Target, the archaeal transcription factor Pcc1: MASCEARWVGERERAHALLSAIEADDPEMFTTELNELEDGQVELVVKVEGNSIPALQSTMDDLLACLAVAEASLDVIHD

Starting nanobody, numbered sequentially along the chain: DVQLVESGGGLVQPGGSLRLSCAASESISSSDYMAWYRQGPGEQRELVAVIVIEGFTVYADSVKGRFTISRDNAKNMVYLLMSNLRPEDTAVYYCNRYRGGPWGQGTQVTVSS

Modelled complex:
């Protein structure tokens, strides 16, 4: 069993949007935790496990792709 | 096109620290994920850490709390600060874009008393 932990720090609203994206994609493959930090920031922790290193990396690829798309959408400002 | 050269490895005692450096031959896009991997004797290469931007990082559970990945895009550098090193951290360490191209030669880290 291999495991990794992704940590993202940012604003609460962005963290909730990222969490929603993760849950919509594959809610059973990830364990999530949201921690309060200073100055209105939060830390989103996503834990990923795999039966093998290749399986873990495949799951991490999906997570990172999901988070990248979600974060890019949050950063888009029209005009 | 981008060549990545790892450096900073060496022999260190348990509990010690090292900072690995990864120099890129060209600018690294701010949207590229950069990563460190390692491969111990007789083992498969495994992911150690990933960085997208400051505040967005991934760590293998075996190194969380001990290793810190960072990047300096102005200098085209990626770093891995390793603290509280253990013998099981002994490996060749590689830098690459996350799921990137060809592997470099890596830099050897040996943790031994």
């Amino acid at each position: 069993m291999a495991s990794c932990e992704a940590r993202w720090v940012g604003e609460r609203e962005r963290a909730h949007a990222l969490l929603s994206a993760i849950e919509a994609d594959d809610p059973e493959m990830f364990t999530t935790e949201l921690n309060e930090l200073e100055d209105g920031q939060v830390e989103l922790v996503v834990k990923v496990e795999g039966n093998s290193i290749p399986a873990l990396q495949s799951t991490m690829d999906d997570l990172l792709a999901c988070l990248a798309v979600a974060e890019a959408s949050l950063d888009v400002i029209h005009d | 096109d981008v060549q990545l050269v790892e450096s900073g490895g060496g022999l260190v005692q348990p509990g010690g620290s090292l900072r690995l450096s990864c120099a890129a031959s060209e600018s690294i896009s701010s949207s590229d994920y950069m990563a460190w991997y390692r491969q111990g004797p007789g083992e498969q290469r495994e992911l150690v850490a990933v960085i997208v931007i400051e505040g967005f990082t991934v760590y293998a559970d075996s190194v969380k709390g001990r290793f810190t990945i960072s990047r300096d895009n102005a200098k085209n550098m990626v770093y891995l600060l390793m603290s509280n090193l253990r013998p099981e951290d002994t490996a060749v360490y590689y830098c690459n874009r996350y799921r990137g191209g060809p592997w470099g030669q890596g830099t050897q880290v040996t943790v031994s008393s």

All structures and binding changes described here were computational predictions, not observations.

## Candidate 1

The swap Y98→F removed a hydroxyl from the binder's CDR3. Y98 had hydrogen-bonded to the side chain and backbone of target D61 and packed against target D61 and L64. The predicted verdict was reduced binding, and the starting design remained the incumbent. No reliable pose emerged. Because phenylalanine keeps the ring, the loss suggested that the hydroxyl's hydrogen bonding mattered.

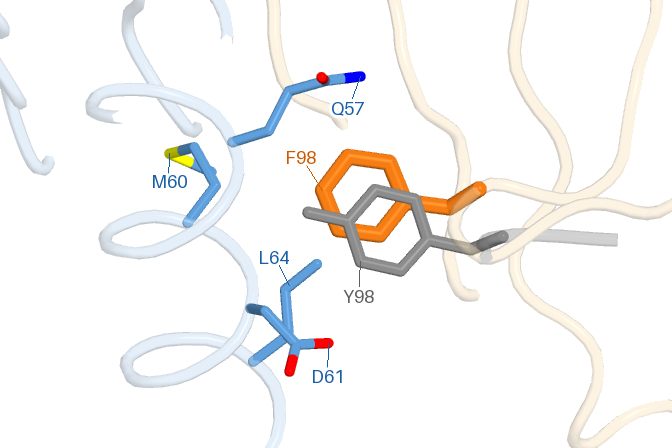
Y98→F near target Q57, M60, D61 and L64, with the old side chain gray, the new one orange and target residues blue. Throughout, dashed lines are the polar contacts of just the one model drawn; the text counts only contacts that most of the models share.

## Candidate 2

I53→Y and G55→W placed two aromatics in CDR2. I53 had only grazed target E71, while G55 had formed a backbone hydrogen bond with target V9. Compared with the incumbent, the variant was predicted to bind worse and was dropped. Its placement on the target was uncertain. Added bulk may have disturbed the backbone pairing, although neither swap could be blamed individually.

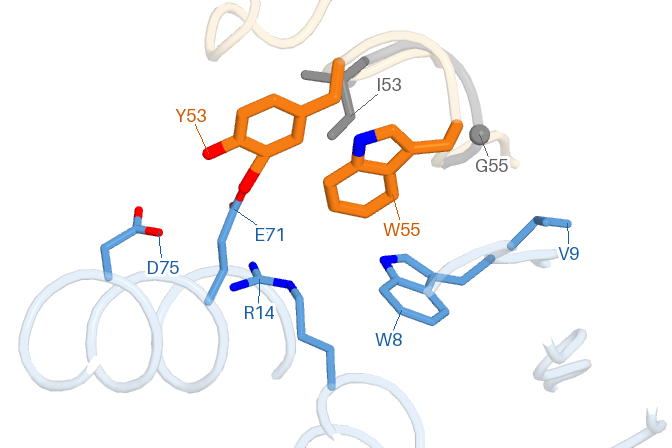
I53→Y and G55→W with target W8, V9, R14, E71 and D75.

## Candidate 3

F56→S and V58→I altered two hydrophobic CDR2 residues. F56 had rested against target W8, L64 and L67, and V58 against target A6 and M60. In summary, the pair was a predicted setback. The model could not dock it with confidence. Serine cannot cover a nonpolar patch as a phenyl ring does, and isoleucine needs more room than valine, so either could have contributed.

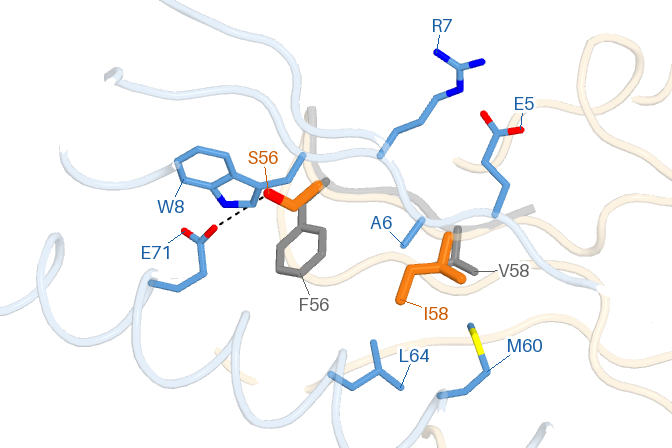
F56→S and V58→I with target A6, W8, M60 and L64 among the residues shown.

## Candidate 4

R99→G removed a CDR3 side chain that had packed against target D61 and formed a salt bridge with it. In the model, the variant performed on par with the incumbent, which was retained. G99 made no lasting contact with the target. The salt bridge thus appeared dispensable, perhaps because exposed ion pairs gain little over interacting with water.

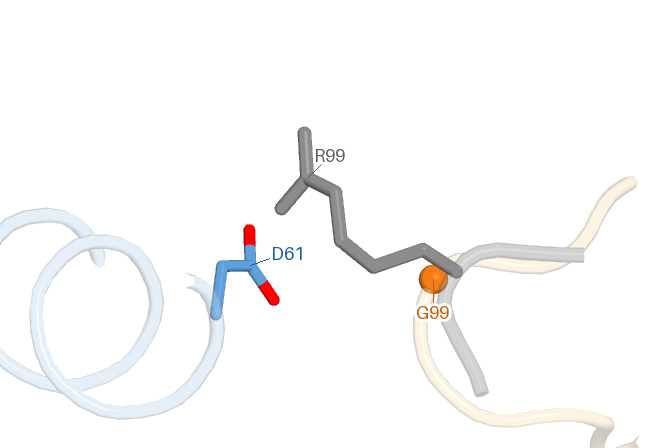
R99→G beside target D61.

## Candidate 5

Y59→R introduced a positive charge in CDR2, where Y59 had been joined to target E5 by a backbone hydrogen bond. Once the swap was made, the predicted interaction was preserved, and the incumbent stayed. R59 kept the backbone bond but formed no salt bridge with target E5. Binder L47 and Y98 gained packing against target M60, without evident benefit. A contact made through the main chain plausibly explained the tolerance for so different a side chain.

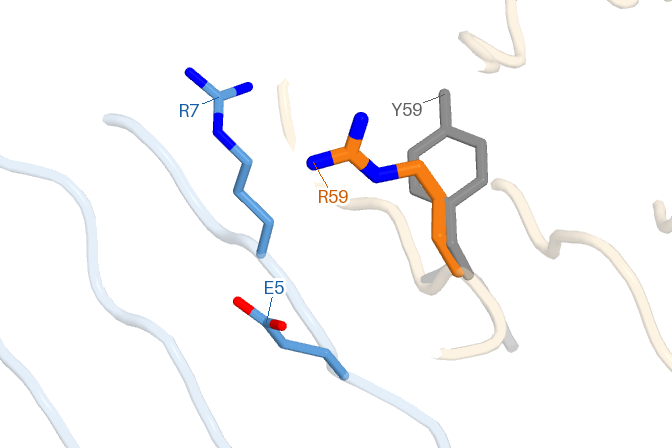
Y59→R with target E5 and R7.

## Candidate 6

Y33→G in CDR1 was combined with V58→R. Y33 had packed against target L64 and hydrogen-bonded to its backbone, and V58 had contacted target A6 and M60. The model expected binding to fall, and the pair was discarded. No dependable complex was obtained. Glycine removed a contacting side chain while arginine brought length and charge to a nonpolar site, leaving two plausible causes.

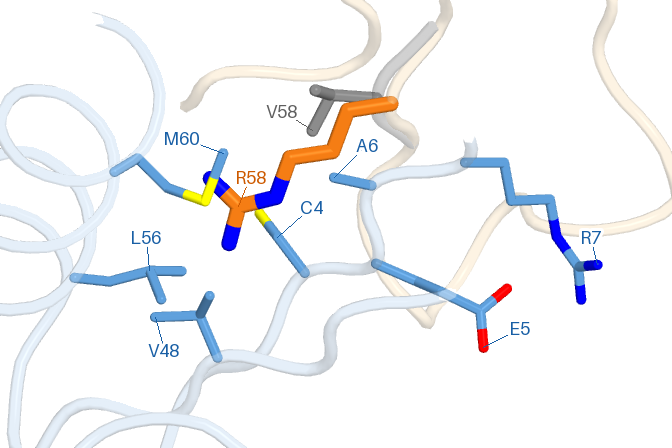
V58→R laid onto the earlier design's pose, near target C4, A6, V48, L56 and M60.

## Candidate 7

V58→L lengthened the binder side chain lying against target A6 and M60 by one carbon. The computed verdict was reduced binding, so valine stayed. The binding mode was left unresolved. Since leucine is also hydrophobic, shape was the likely issue: the space between the target's strand and helix seemed to suit a compact residue, and valine's β-branching also favors an extended backbone.

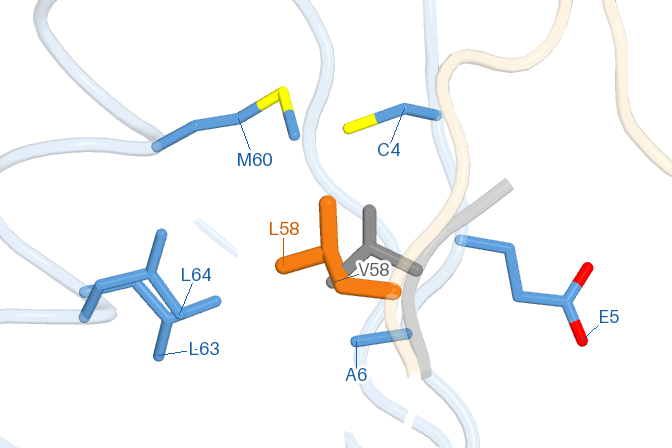
V58→L among target C4, E5, A6, M60, L63 and L64.

## Candidate 8

Y98→H put a smaller, polar ring in place of the tyrosine that had hydrogen-bonded to target D61 and lain against target L64. Set against the incumbent, its predicted binding was judged worse. It yielded no trustworthy pose. Histidine can donate a hydrogen bond but has a shorter reach. Together with Y98→F, this suggested that the site needed a donor held at tyrosine's distance.

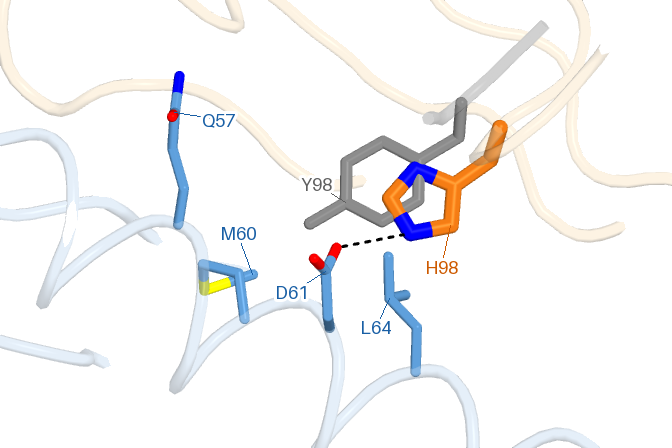
Y98→H with target Q57, M60, D61 and L64.

## Candidate 9

Y33→M was paired with G55→F. Binder Y33 had supplied packing and a hydrogen bond at target L64, and G55 had paired with the backbone of target V9. The prediction amounted to a setback, and neither swap was kept. The model settled on no clear arrangement. Methionine lacks tyrosine's hydroxyl, and phenylalanine may have crowded the strand pairing, but the two effects were inseparable.

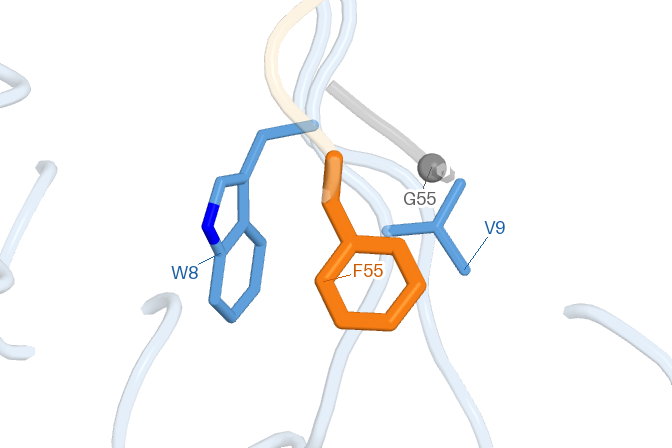
G55→F beside target W8 and V9.

## Candidate 10

Y59→F and Y98→R replaced two binder tyrosines, the first backbone-bonded to target E5 and the second engaged with target D61 and L64. The variant was predicted to perform worse than the incumbent. Its contacts could not be assigned reliably. Position 98 was the likelier cause, given its sensitivity to single swaps, though this was not isolated. Offering target D61 an opposite charge did not suffice in this pair.

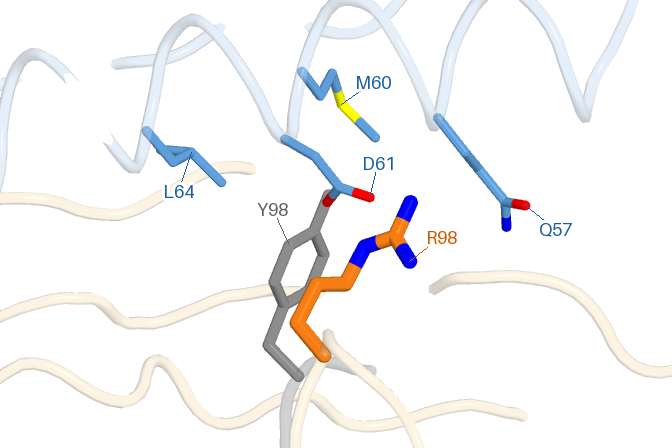
Y98→R near target Q57, M60, D61 and L64.

## Candidate 11

V52→L and G55→N both lay in CDR2. V52 had made no consistent target contact, and G55 had only its backbone bond to target V9. With both swaps made, the predicted interaction was strengthened, and this variant became the incumbent.

L52 lightly touched target E71. N55 retained the backbone pairing, packed against target V9 and added a side-chain hydrogen bond to that residue's backbone. Asparagine is small and, like glycine, accommodates unusual turn conformations, so it may have added contacts without distorting the loop. The gain could be credited only to the pair.

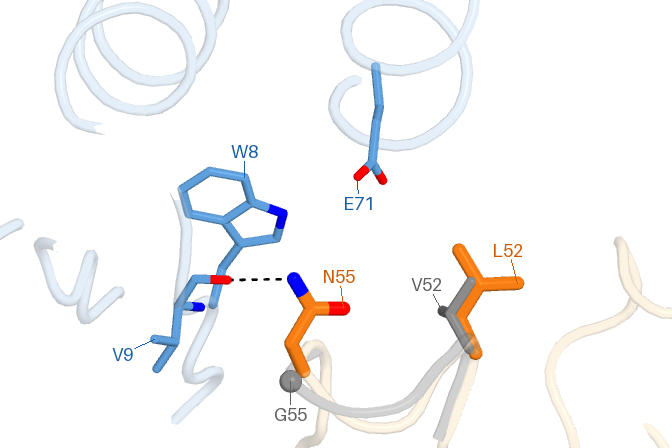
V52→L and G55→N with target W8, V9 and E71.

## Candidate 12

V58→F and Y59→L changed adjacent binder residues, one packed against target A6 and M60 and the other backbone-bonded to target E5. The model expected binding to fall sharply, and the incumbent stood. No credible pose was found. A phenyl ring at a site that had not accommodated leucine was the more obvious suspect, although L59 may have contributed.

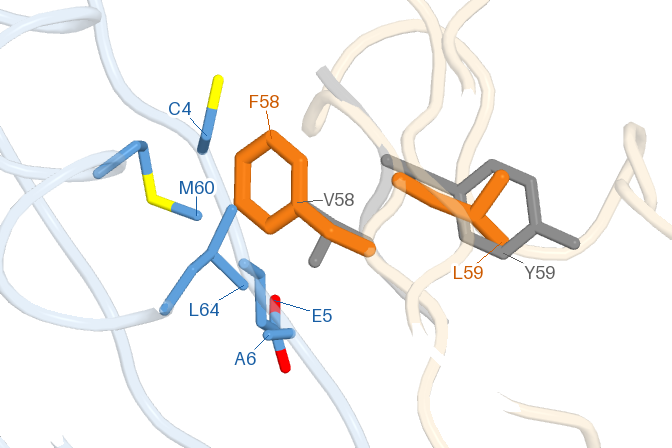
V58→F and Y59→L with target C4, E5, A6, M60 and L64.

## Candidate 13

Y33→T accompanied V58→I. In the incumbent, Y33 had hydrogen-bonded to the backbone of target L64 and packed against target L64 and A68, while V58 still met target A6 and M60. The predicted verdict was greatly reduced binding, and the pair was set aside. The complex was poorly defined. Threonine's hydroxyl probably could not reach as far as tyrosine's, and isoleucine may have overfilled the valine site despite sharing its β-branching.

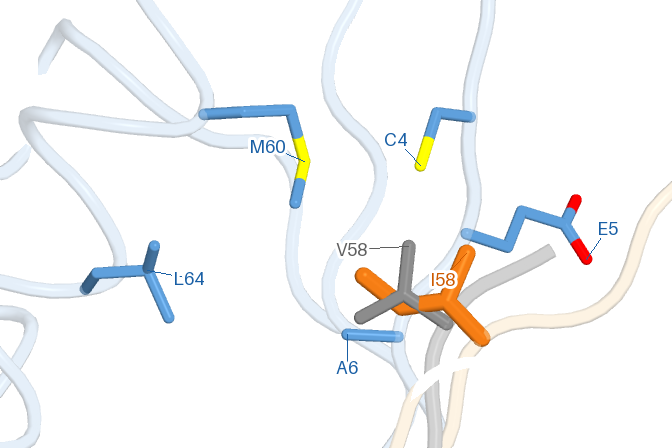
V58→I near target C4, E5, A6, M60 and L64.

## Candidate 14

Y33→V and V58→L substituted aliphatic residues at the binder's contacts with target L64 and A68 and with target A6 and M60, respectively. Compared with the incumbent, modelled binding was judged far worse. The variant could not be positioned with confidence. V58→L had already been unfavorable alone in the starting design, so the additional cost of losing Y33 remained unknown.

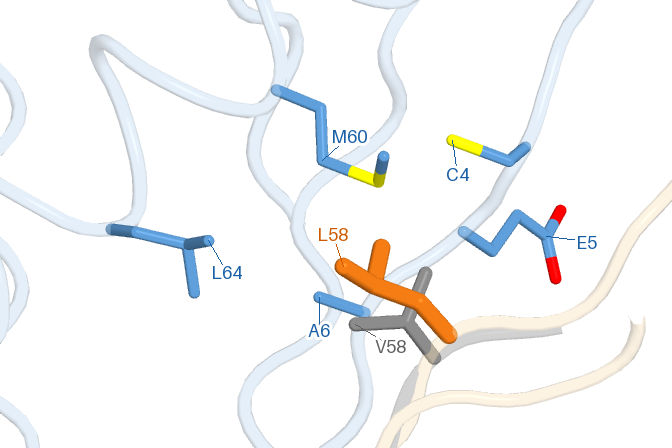
V58→L with target C4, E5, A6, M60 and L64.

## Candidate 15

L52→M and N55→D revisited two CDR2 positions. L52 had brushed target E71, and N55 had packed against target V9 and bonded to its backbone through both main chain and side chain. In summary, this was a large predicted setback, and L52 and N55 were retained. No convincing pose resulted. Aspartate resembles asparagine in shape but lacks its amide donor and carries a negative charge, which may have been unwelcome near acidic target E71. A role for methionine could not be excluded.

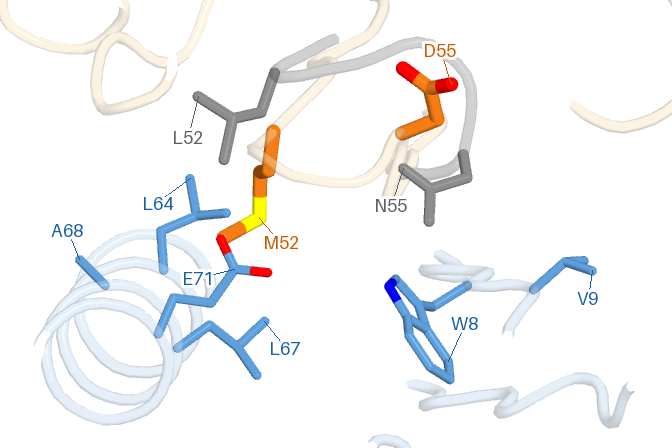
L52→M and N55→D with target W8, V9, L64, L67, A68 and E71.

## Candidate 16

I53→R replaced the hydrophobic CDR2 residue that had made only marginal contact with target E71. In the prediction, the variant performed far better than the incumbent and succeeded it, carrying L52, R53 and N55 forward.

R53 formed a salt bridge with target E71. Isoleucine offers little to a carboxylate, whereas arginine has both the reach and the complementary charge, which probably explained the gain. The contrast with the dispensable R99 bridge suggested that the value of an ion pair depended on its location.

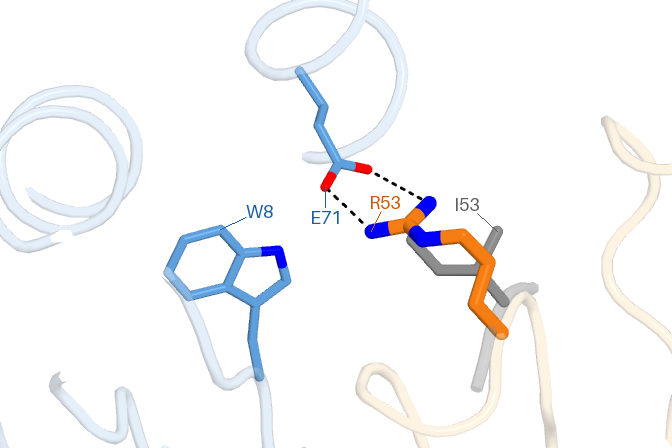
I53→R with target W8 and E71.

## Candidate 17

R53→Y exchanged the binder's salt-bridge partner for target E71 for a neutral aromatic residue. Once the swap was made, the predicted interaction was severely undermined, so arginine stayed. The model offered no secure placement. Tyrosine can hydrogen-bond to glutamate but cannot balance its charge, and its rigid ring may also have fitted poorly. Positive charge, more than size, seemed to be what this position rewarded.

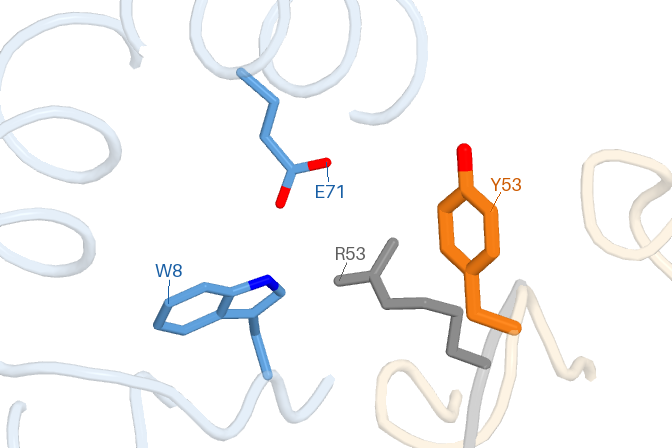
R53→Y beside target W8 and E71.

## Candidate 18

Y59→F was combined with R99→G. Binder Y59 had bonded to target E5 through its backbone, and R99 had packed against and formed a salt bridge with target D61. The model expected binding to rise, and the variant became the incumbent.

F59 kept the backbone bond, G99 had no persistent target contact, and binder framework residue Q44 gained packing against target P54. These contacts did not readily explain the improvement. R99→G alone had been neutral in the starting design, but Y59→F was never tested alone, so neither swap could take the credit.

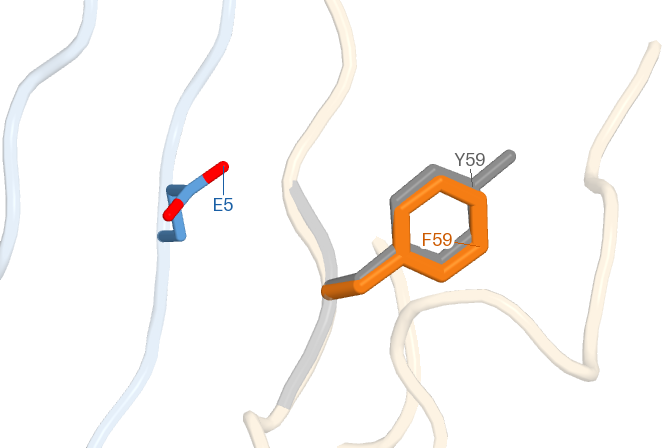
Y59→F beside target E5.

## Candidate 19

N55→W enlarged the CDR2 residue that, in the incumbent, had packed against target V9 and shared a backbone hydrogen bond with it. The computed verdict was greatly reduced binding, and asparagine was kept. No well-defined complex emerged. This single swap supported the inference from the paired aromatic swaps at position 55: a large ring probably did not suit the loop where it met the target's strand.

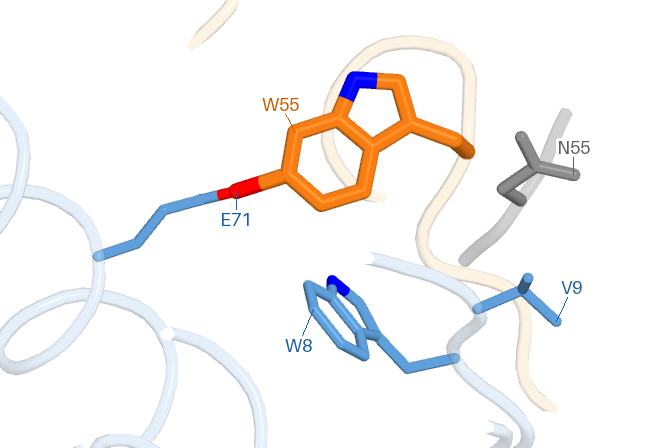
N55→W with target W8, V9 and E71.

## What the predictions favored

The best design overall was candidate 18, which carried V52→L, I53→R, G55→N, Y59→F and R99→G. It had a confidently modelled interface and was predicted to bind far better than the starting nanobody.

Final sequence: DVQLVESGGGLVQPGGSLRLSCAASESISSSDYMAWYRQGPGEQRELVAVILRENFTVFADSVKGRFTISRDNAKNMVYLLMSNLRPEDTAVYYCNRYGGGPWGQGTQVTVSS

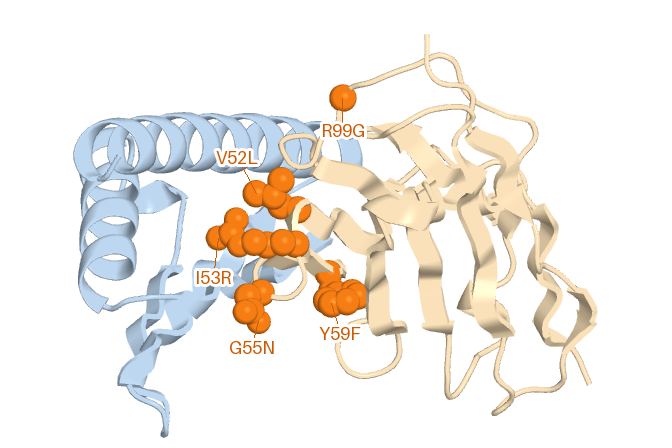
The whole final complex, with the target pale blue, the binder pale orange and side chains differing from the start as orange spheres.

The predictions favored a binder that paired with the target's strand while covering the neighboring helix. Binder N55, T57, F59 and D61 made backbone hydrogen bonds to target V9, R7, E5 and S3, respectively. Binder K64 added a salt bridge to target E5, and binder Q44, E46 and L47 met target P54, I53 and Q57, though none of these four was varied.

Among the binder's side chains, the model preferred a compact valine at 58 against target A6 and M60, a tyrosine at 98 with its hydroxyl at target D61, and an arginine at 53 opposite target E71. Position 55 suited a small, uncharged residue, with asparagine favored in combination with L52. Aromatic F56 covered target W8, L64 and L67, and Y33 engaged target L64. Both appeared worth keeping, although they were replaced only in paired swaps. Positions 59 and 99 were more permissive.

The predictions argued against enlarging binder position 58, replacing Y98, or placing large aromatics at 53 or 55. Less certainly, they also disfavored a negative charge at 55.